# Fitting a nanobody to a globin pocket

The target is a globin, a member of the helical heme-protein family. The site is a largely hydrophobic pocket between helices, bordered by loops carrying polar and charged residues.

Target sequence: MEYYESTLYELIGGAETIRRLVEAFYSKVAVHPDLKPIFPEDFTEVKEKQYLFLTQFFGGPPLYSNVYGHPMLRARHMQFPVTPTRVQAWLSCMSAAMDEIGLEGTYRDAMFERLKMTAHHMMNTPEEKEAT

Starting nanobody (VHH): QVQLQESGGGLVQPGGSLRLSCAASGRTFSFDDMSWFRQAPGKEREFVAVATMGGASTFYADSVQGRFTVSRDDAKNTVYLQMNSLKPEDTAVYYCAIEVIFFGLDTRSYWGQGTQVTVSA

Modelled complex:
């Protein structure tokens, strides 16, 4: 058995919690006026991609890199044109999803701070480019 | 402003080694994939190697597997390509690329200006 270091992924309940979070998140994206127009009508693929990414992002297995790290599997699917409005909407939907599935307390705060810091980091780069 | 600067190219004899570096500036890219591509004269740009975010995985083109090693140093915002057992067919301009994602969704790519690698007798 491997030596165990508790990650946020493990502390919040692992794969089951990430699945519940992703489902709740995309239910909010589906009706958000700033996000709905840039997402496909069928969320099946983006939900799976998000599950893989958030699993890895919060310290679980590297599921996203194992699937989408290879260039041939990374063929153009869906692009997210990063703007301040869309980033705030994305974070708002994530916060509401966390509330819906009952994530609260210190672990929830740590997760959301990490999402927020990372999202703002990504936003600073795209603002040097014209919007499409 | 994001900038990628490749270095370490040059002229080398067959069987030799080179180590390429690509330093990124303007932001950190800990959550993004850092890649190497190459383009020989008259050919399309082709994938060489990728170090995925956080160094979780590496992937290589079949033509370089076993001879090239990609690595990254996120503290220095830098990706490296160790090229061993070089062949004339490896002659190309080598480009660093960073594939930026937003929580798993593709957004854009950044490319360096390239560094020439020439392998000749």
């Amino acid at each position: 058995m491997e030596y165990y270091e508790s990650t946020l992924y493990e502390l919040i309940g692992g794969a089951e919690t990430i699945r519940r979070l992703v489902e709740a998140f995309y239910s909010k994206v589906a009706v958000h006026p700033d996000l709905k127009p840039i997402f496909p009508e069928d969320f099946t693929e983006v939900k799976e991609k998000q599950y893989l990414f958030l699993t890895q992002f919060f310290g679980g297995p590297p599921l996203y890199s194992n699937v989408y790290g290879h260039p041939m599997l990374r063929a153009r699917h869906m692009q997210f044109p990063v703007t301040p409005t869309r980033v705030q909407a994305w974070l708002s939907c994530m916060s509401a999803a966390m509330d819906e599935i009952g994530l609260e307390g210190t672990y929830r705060d740590a997760m959301f701070e990490r999402l927020k810091m990372t999202a703002h980091h990504m936003m600073n780069t795209p603002e040097e480019k014209e919007a499409t | 402003q994001v900038q990628l600067q490749e270095s370490g190219g040059g002229l080398v004899q067959p069987g030799g080694s080179l180590r390429l570096s690509c330093a990124a500036s303007g932001r950190t890219f800990s959550f993004d994939d850092m890649s190497w591509f190459r383009q020989a004269p008259g050919k399309e740009r082709e994938f060489v190697a990728v170090a995925t975010m956080g160094g979780a995985s590496t992937f290589y083109a079949d033509s370089v597997q076993g001879r090239f090693t990609v690595s990254r140093d996120d503290a220095k915002n830098t990706v490296y390509l160790q090229m061993n057992s070089l062949k004339p067919e490896d002659t190309a301009v080598y480009y660093c690329a960073i594939e930026v994602i937003f929580f798993g969704l593709d957004t854009r790519s950044y490319w360096g200006q390239g560094t020439q690698v020439t392998v000749s007798a």

Numbering is sequential along each chain, with no antibody scheme, and all mutations are in the binder. Nothing here is measured: structures and binding outcomes alike are computed predictions.

At the start, the binder's CDR3 puts Phe102 and Phe103 into the pocket around target Trp90, while CDR1 and CDR2 cover neighbouring surface.

## Trial 1

After Phe59Ser and Arg108Tyr, the binder is predicted to lose affinity relative to the starting design, which stays. In CDR2, Phe59 lies against target Gly69 and His70, offering a broad face that serine lacks. Arg108, in CDR3, has no steady partner. The variant cannot be placed reliably on the target, so its contacts are unknown.

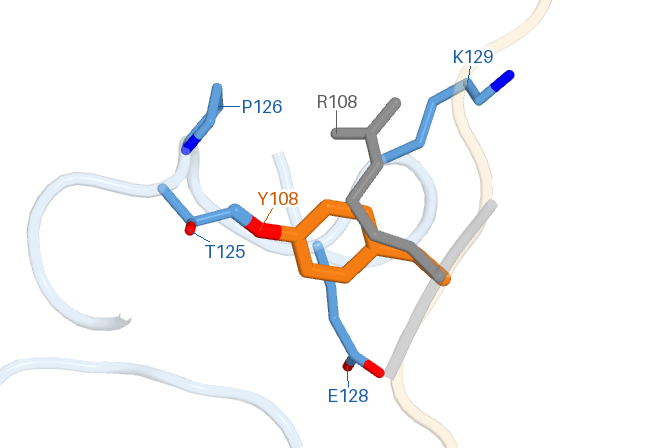
Arg108Tyr near target Thr125, Pro126, Glu128 and Lys129, with the old side chain gray, the new one orange and target residues blue. These views use one predicted model apiece and draw its polar contacts as dashes; the discussion ignores those that don't recur across predictions.

## Trial 2

If the binder takes on Phe103Leu and Arg108Gly, its predicted engagement is severely impaired, so neither is kept. Phe103 sits among target Phe53, Phe57, Trp90 and Leu115, its backbone hydrogen-bonded to target Gln50. Leucine may fill that space less well here, and glycine may loosen CDR3, but there is no dependable model to check.

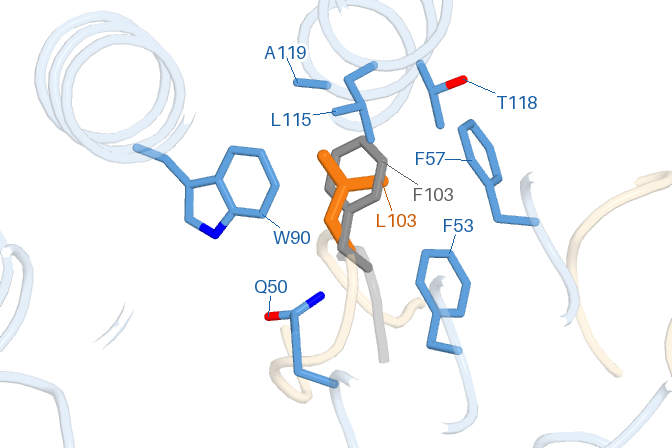
Phe103Leu among target Gln50, Phe53, Phe57, Trp90 and Leu115.

## Trial 3

The Phe59Lys and Ile101Val variant is compared with the starting design, and its predicted binding is worse. Both are discarded. Ile101, in CDR3, touches target Phe53 and Tyr64. The new arrangement is uncertain, but valine may fall short of those rings, while lysine gives up the flat face of binder Phe59.

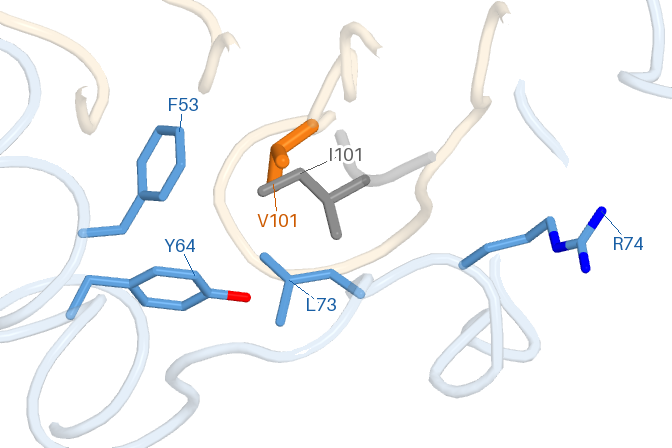
Ile101Val beside target Phe53, Tyr64, Leu73 and Arg74.

## Trial 4

The Met53Gly and Arg108Gln variant is one to drop, with weaker predicted binding. The binder's Met53, in CDR2, rests against target Phe53 and Gln56. Glycine removes that side chain and frees the backbone, a plausible cost, though no trustworthy complex emerges and Arg108Gln may contribute.

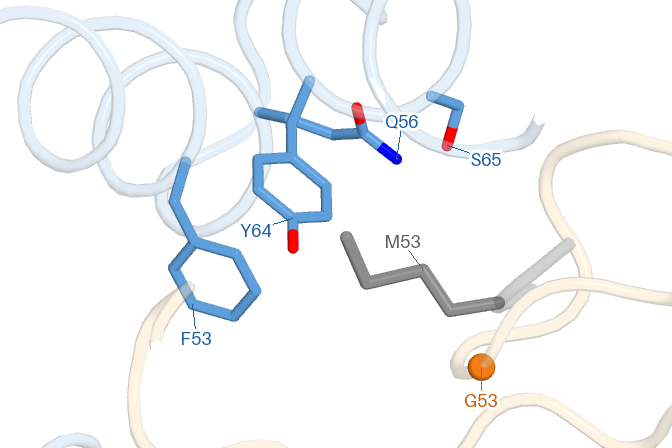
Met53Gly beside target Phe53, Gln56, Tyr64 and Ser65.

## Trial 5

After Asp106Ser and Arg108Pro, computed affinity falls, and the starting design stands. In CDR3, Asp106 forms a salt bridge with target Arg74 and a backbone hydrogen bond with target Phe80. Serine lacks the charge, and proline restricts the backbone nearby. Either could unsettle the loop, whose new position is unresolved.

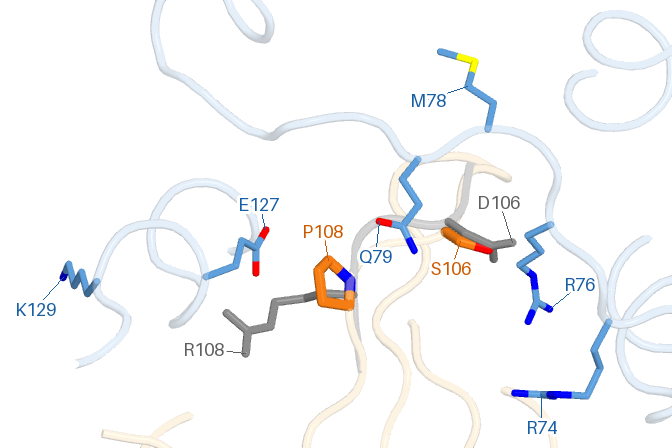
Asp106Ser and Arg108Pro near target Arg74, Met78, Gln79 and Glu127.

## Trial 6

If the binder takes on Glu99Val and Ile101Phe, engagement is expected to suffer badly, and both are set aside. Glu99, in CDR3, lies against target Arg74, and Ile101 against target Phe53 and Tyr64. Valine may be a poor neighbour for arginine, or phenylalanine may crowd the rings; without a reliable structure, both remain guesses.

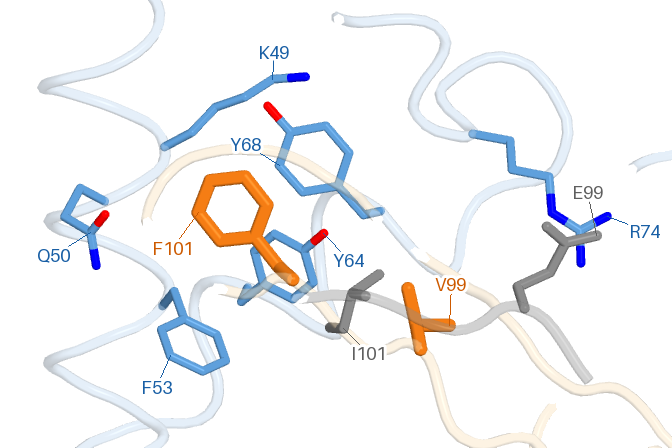
Glu99Val and Ile101Phe near target Lys49, Phe53, Tyr64 and Arg74.

## Trial 7

The Glu99Tyr and Ser109Lys variant is compared with the starting design, and its predicted binding is better. It becomes the best design so far. Tyr99 keeps the contact with target Arg74, and an aromatic ring can pair well with a guanidinium group. Neither serine nor lysine at CDR3 position 109 has a steady partner, and binder Phe102 loses touch with target Val82, so the contacts alone do not explain the gain.

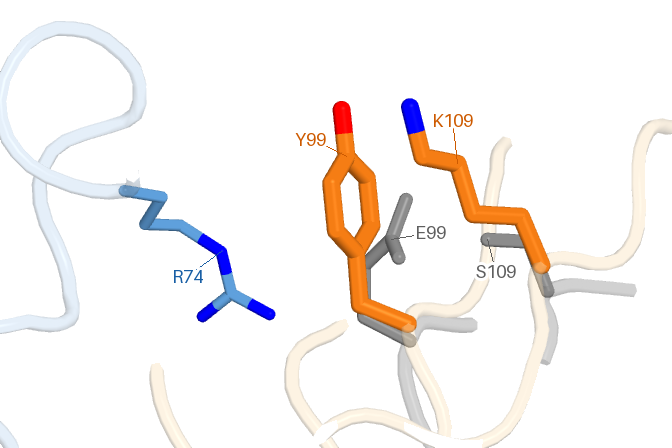
Glu99Tyr and Ser109Lys, shown with target Arg74.

## Trial 8

The Met53Gly and Phe103Met variant is dropped, with predicted binding far below the best design so far. It removes the CDR2 side chain touching target Phe53 and Gln56, and replaces the ring beside target Trp90 with a flexible chain. Thinning both patches may be why the binder finds no clear placement.

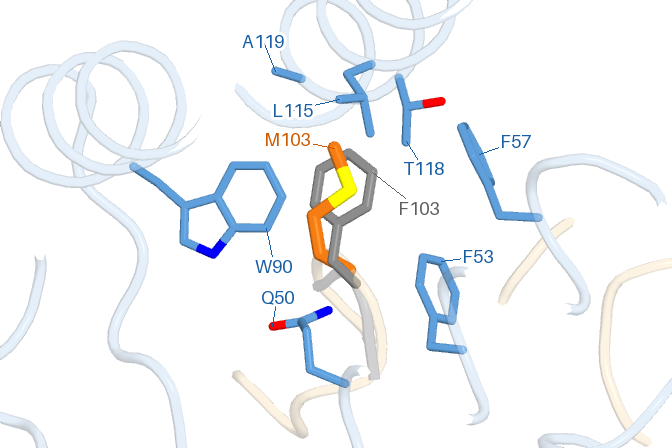
Phe103Met among target Phe53, Phe57, Trp90, Leu115 and Thr118.

## Trial 9

After Phe59Asn and Phe103Leu, the binder shows a large predicted loss of affinity, and neither carries forward. One ring leaves target Asn66, Gly69 and His70, and another leaves the pocket. Lost aromatic surface is a reasonable suspect, but the modelled complex is too uncertain to say where it matters.

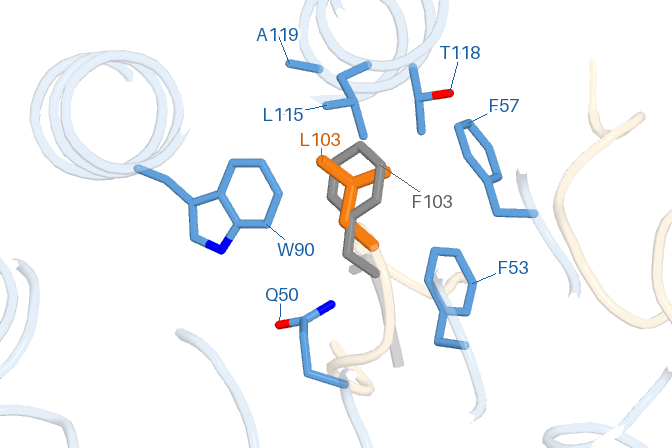
Phe103Leu among target Phe53, Phe57, Trp90, Thr118 and Ala119.

## Trial 10

If the binder takes on Thr52Ser and Met53Gly, its modelled engagement is greatly weakened, so the pair is discarded. In CDR2, Thr52 hydrogen-bonds to target Ser65 and touches target Gly69. Serine retains a hydroxyl, but trimming adjacent side chains probably leaves the loop sparser and more mobile. No convincing bound arrangement emerges.

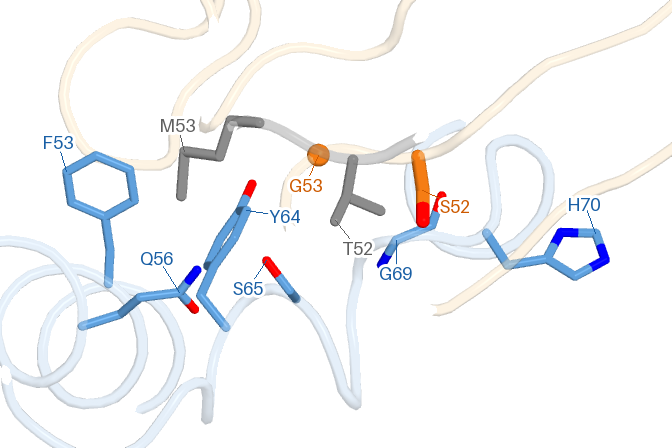
Thr52Ser and Met53Gly near target Phe53, Gln56, Ser65 and Gly69.

## Trial 11

The Met53Trp and Tyr110Leu variant is compared with the best design so far, and its predicted binding is better. Both are kept. Trp53 retains target Phe53 and Gln56, reaches target Phe57, and adds a backbone hydrogen bond to Gln56. In CDR3, Leu110 meets target Thr125, whereas tyrosine had no steady partner.

Elsewhere, binder Phe31 and Ala56 pick up target Arg114 and Pro62, respectively, while binder Thr52 loses its hydrogen bond to target Ser65. Broader nonpolar contact from either mutation could explain the gain.

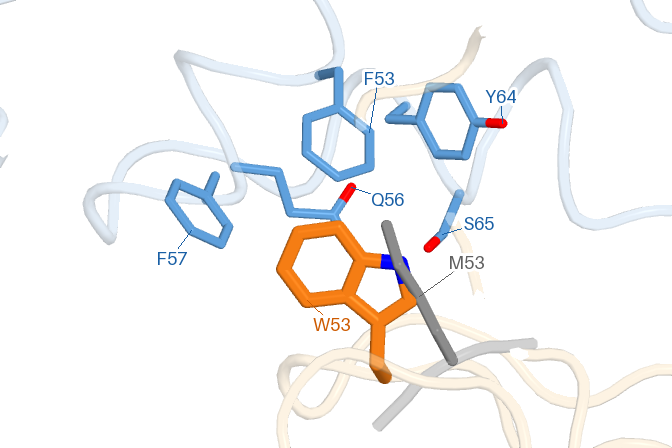
Met53Trp beside target Phe53, Gln56, Phe57 and Tyr64.

## Trial 12

The Phe103Leu and Asp106Ser variant is a keeper, predicted to bind better than the best design so far. Leu103 gives up target Phe57 and Ala119 but stays in the pocket, its backbone still bonded to target Gln50. Asp106 by now has no salt bridge and merely rests against target Phe80; Ser106 hydrogen-bonds to that residue's backbone.

Exchanging an unpaired charge for a hydrogen bond may offset the smaller pocket residue. Both mutations appeared in earlier losing pairs, so their effects seem to depend on the surrounding sequence.

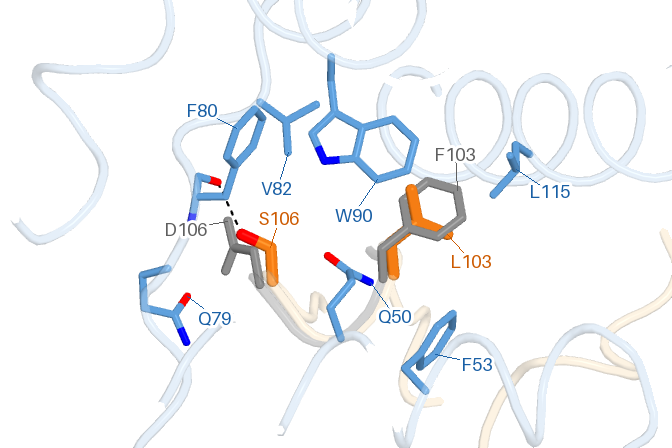
Phe103Leu and Asp106Ser near target Gln50, Phe53, Phe80 and Trp90.

## Trial 13

After Thr52His and Arg108Asp, predicted affinity drops steeply, and neither is retained. Arg108, initially unengaged, now forms a salt bridge with target Glu127 and hydrogen-bonds to the backbone of target Met122 and Thr125. Aspartate is shorter and would probably repel Glu127, while histidine may crowd target Ser65 and Gly69. The variant's own geometry is uncertain.

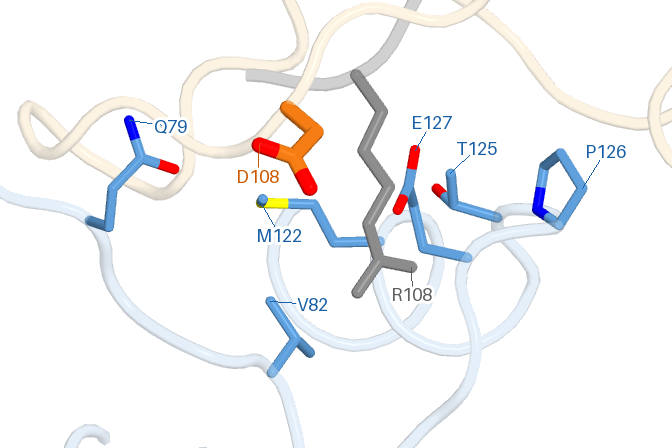
Arg108Asp near target Val82, Met122, Thr125 and Glu127.

## Trial 14

If the binder takes on Gly104Asn and Thr107Leu, its predicted engagement is severely impaired, and both are dropped. The old CDR3 residues only graze the target, whereas Asn104 contacts target Lys49 and Gln50, and Leu107 contacts target Arg74 and His77. However, binder Leu103 loses its backbone hydrogen bond to Gln50, and binder Val50 leaves target Pro71. The added bulk probably shifts the loop out of its seat.

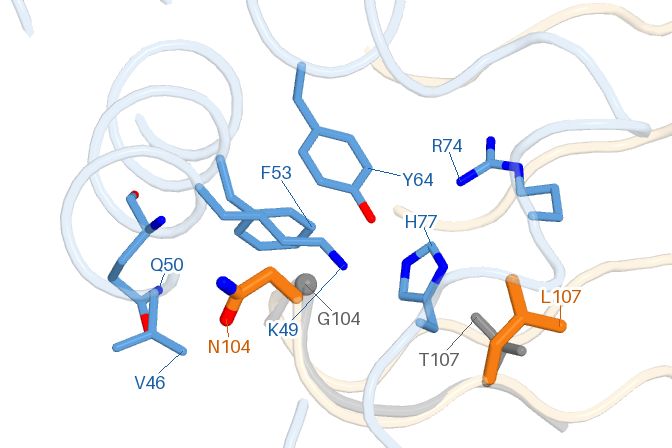
Gly104Asn and Thr107Leu near target Lys49, Gln50, Arg74 and His77.

## Trial 15

The Phe102Ile and Leu103Phe variant is compared with the best design so far, and its predicted binding is better. Both are kept. Ile102 holds target Phe80 and Met122, trading target Thr118 and Ala119 for Val82. The restored Phe103 keeps the backbone bond to target Gln50 and the contact with Trp90, but moves from target Phe53, Leu115 and Thr118 toward Phe80, Val87 and Met122. A smaller neighbour may let the ring occupy space that Phe102 originally filled.

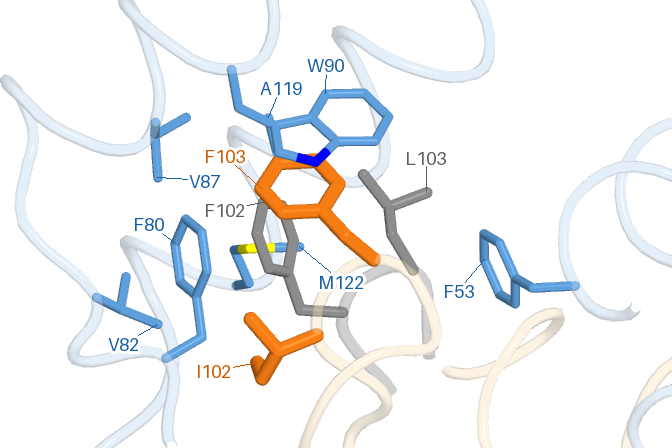
Phe102Ile and Leu103Phe among target Phe80, Val82, Val87, Trp90 and Met122.

## What this target wants

The best design overall is: QVQLQESGGGLVQPGGSLRLSCAASGRTFSFDDMSWFRQAPGKEREFVAVATWGGASTFYADSVQGRFTVSRDDAKNTVYLQMNSLKPEDTAVYYCAIYVIIFGLSTRKLWGQGTQVTVSA

It carries Met53Trp, Glu99Tyr, Phe102Ile, Asp106Ser, Ser109Lys and Tyr110Leu. Its interface is confidently modelled, and it is predicted to bind far better than the start.

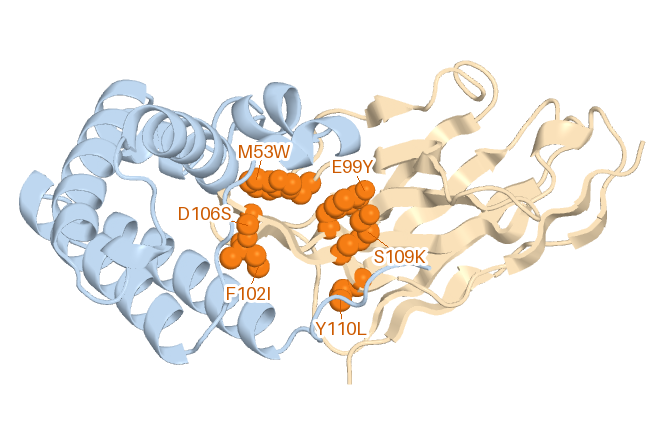
The whole final complex, with the target pale blue, the binder pale orange and side chains that differ from the start as orange spheres.

Because mutations come in pairs, individual preferences are inferences. The predictions favor a hydrophobic CDR3 tip: Ile101 against target Phe53 and Tyr64, with Ile102 and Phe103 sharing the pocket, although leucine can serve at 103 in the right setting. They also favor a small Gly104 and an intact backbone bond from binder position 103 to target Gln50.

Around the pocket, they favor broad aromatic side chains, with binder Trp53 on target Phe53 and Phe57, binder Phe59 on target Gly69 and His70, and binder Tyr99 on target Arg74. Small, polar Ser106 suits the target loop around Gln79 and Phe80, and long, positive Arg108 complements target Glu127.

They disfavor combinations that strip binder position 53 to glycine, replace Thr52, Phe59, Ile101 or Arg108, or enlarge positions 104 and 107 together. Added contact seems to help only while CDR3 stays seated in the pocket.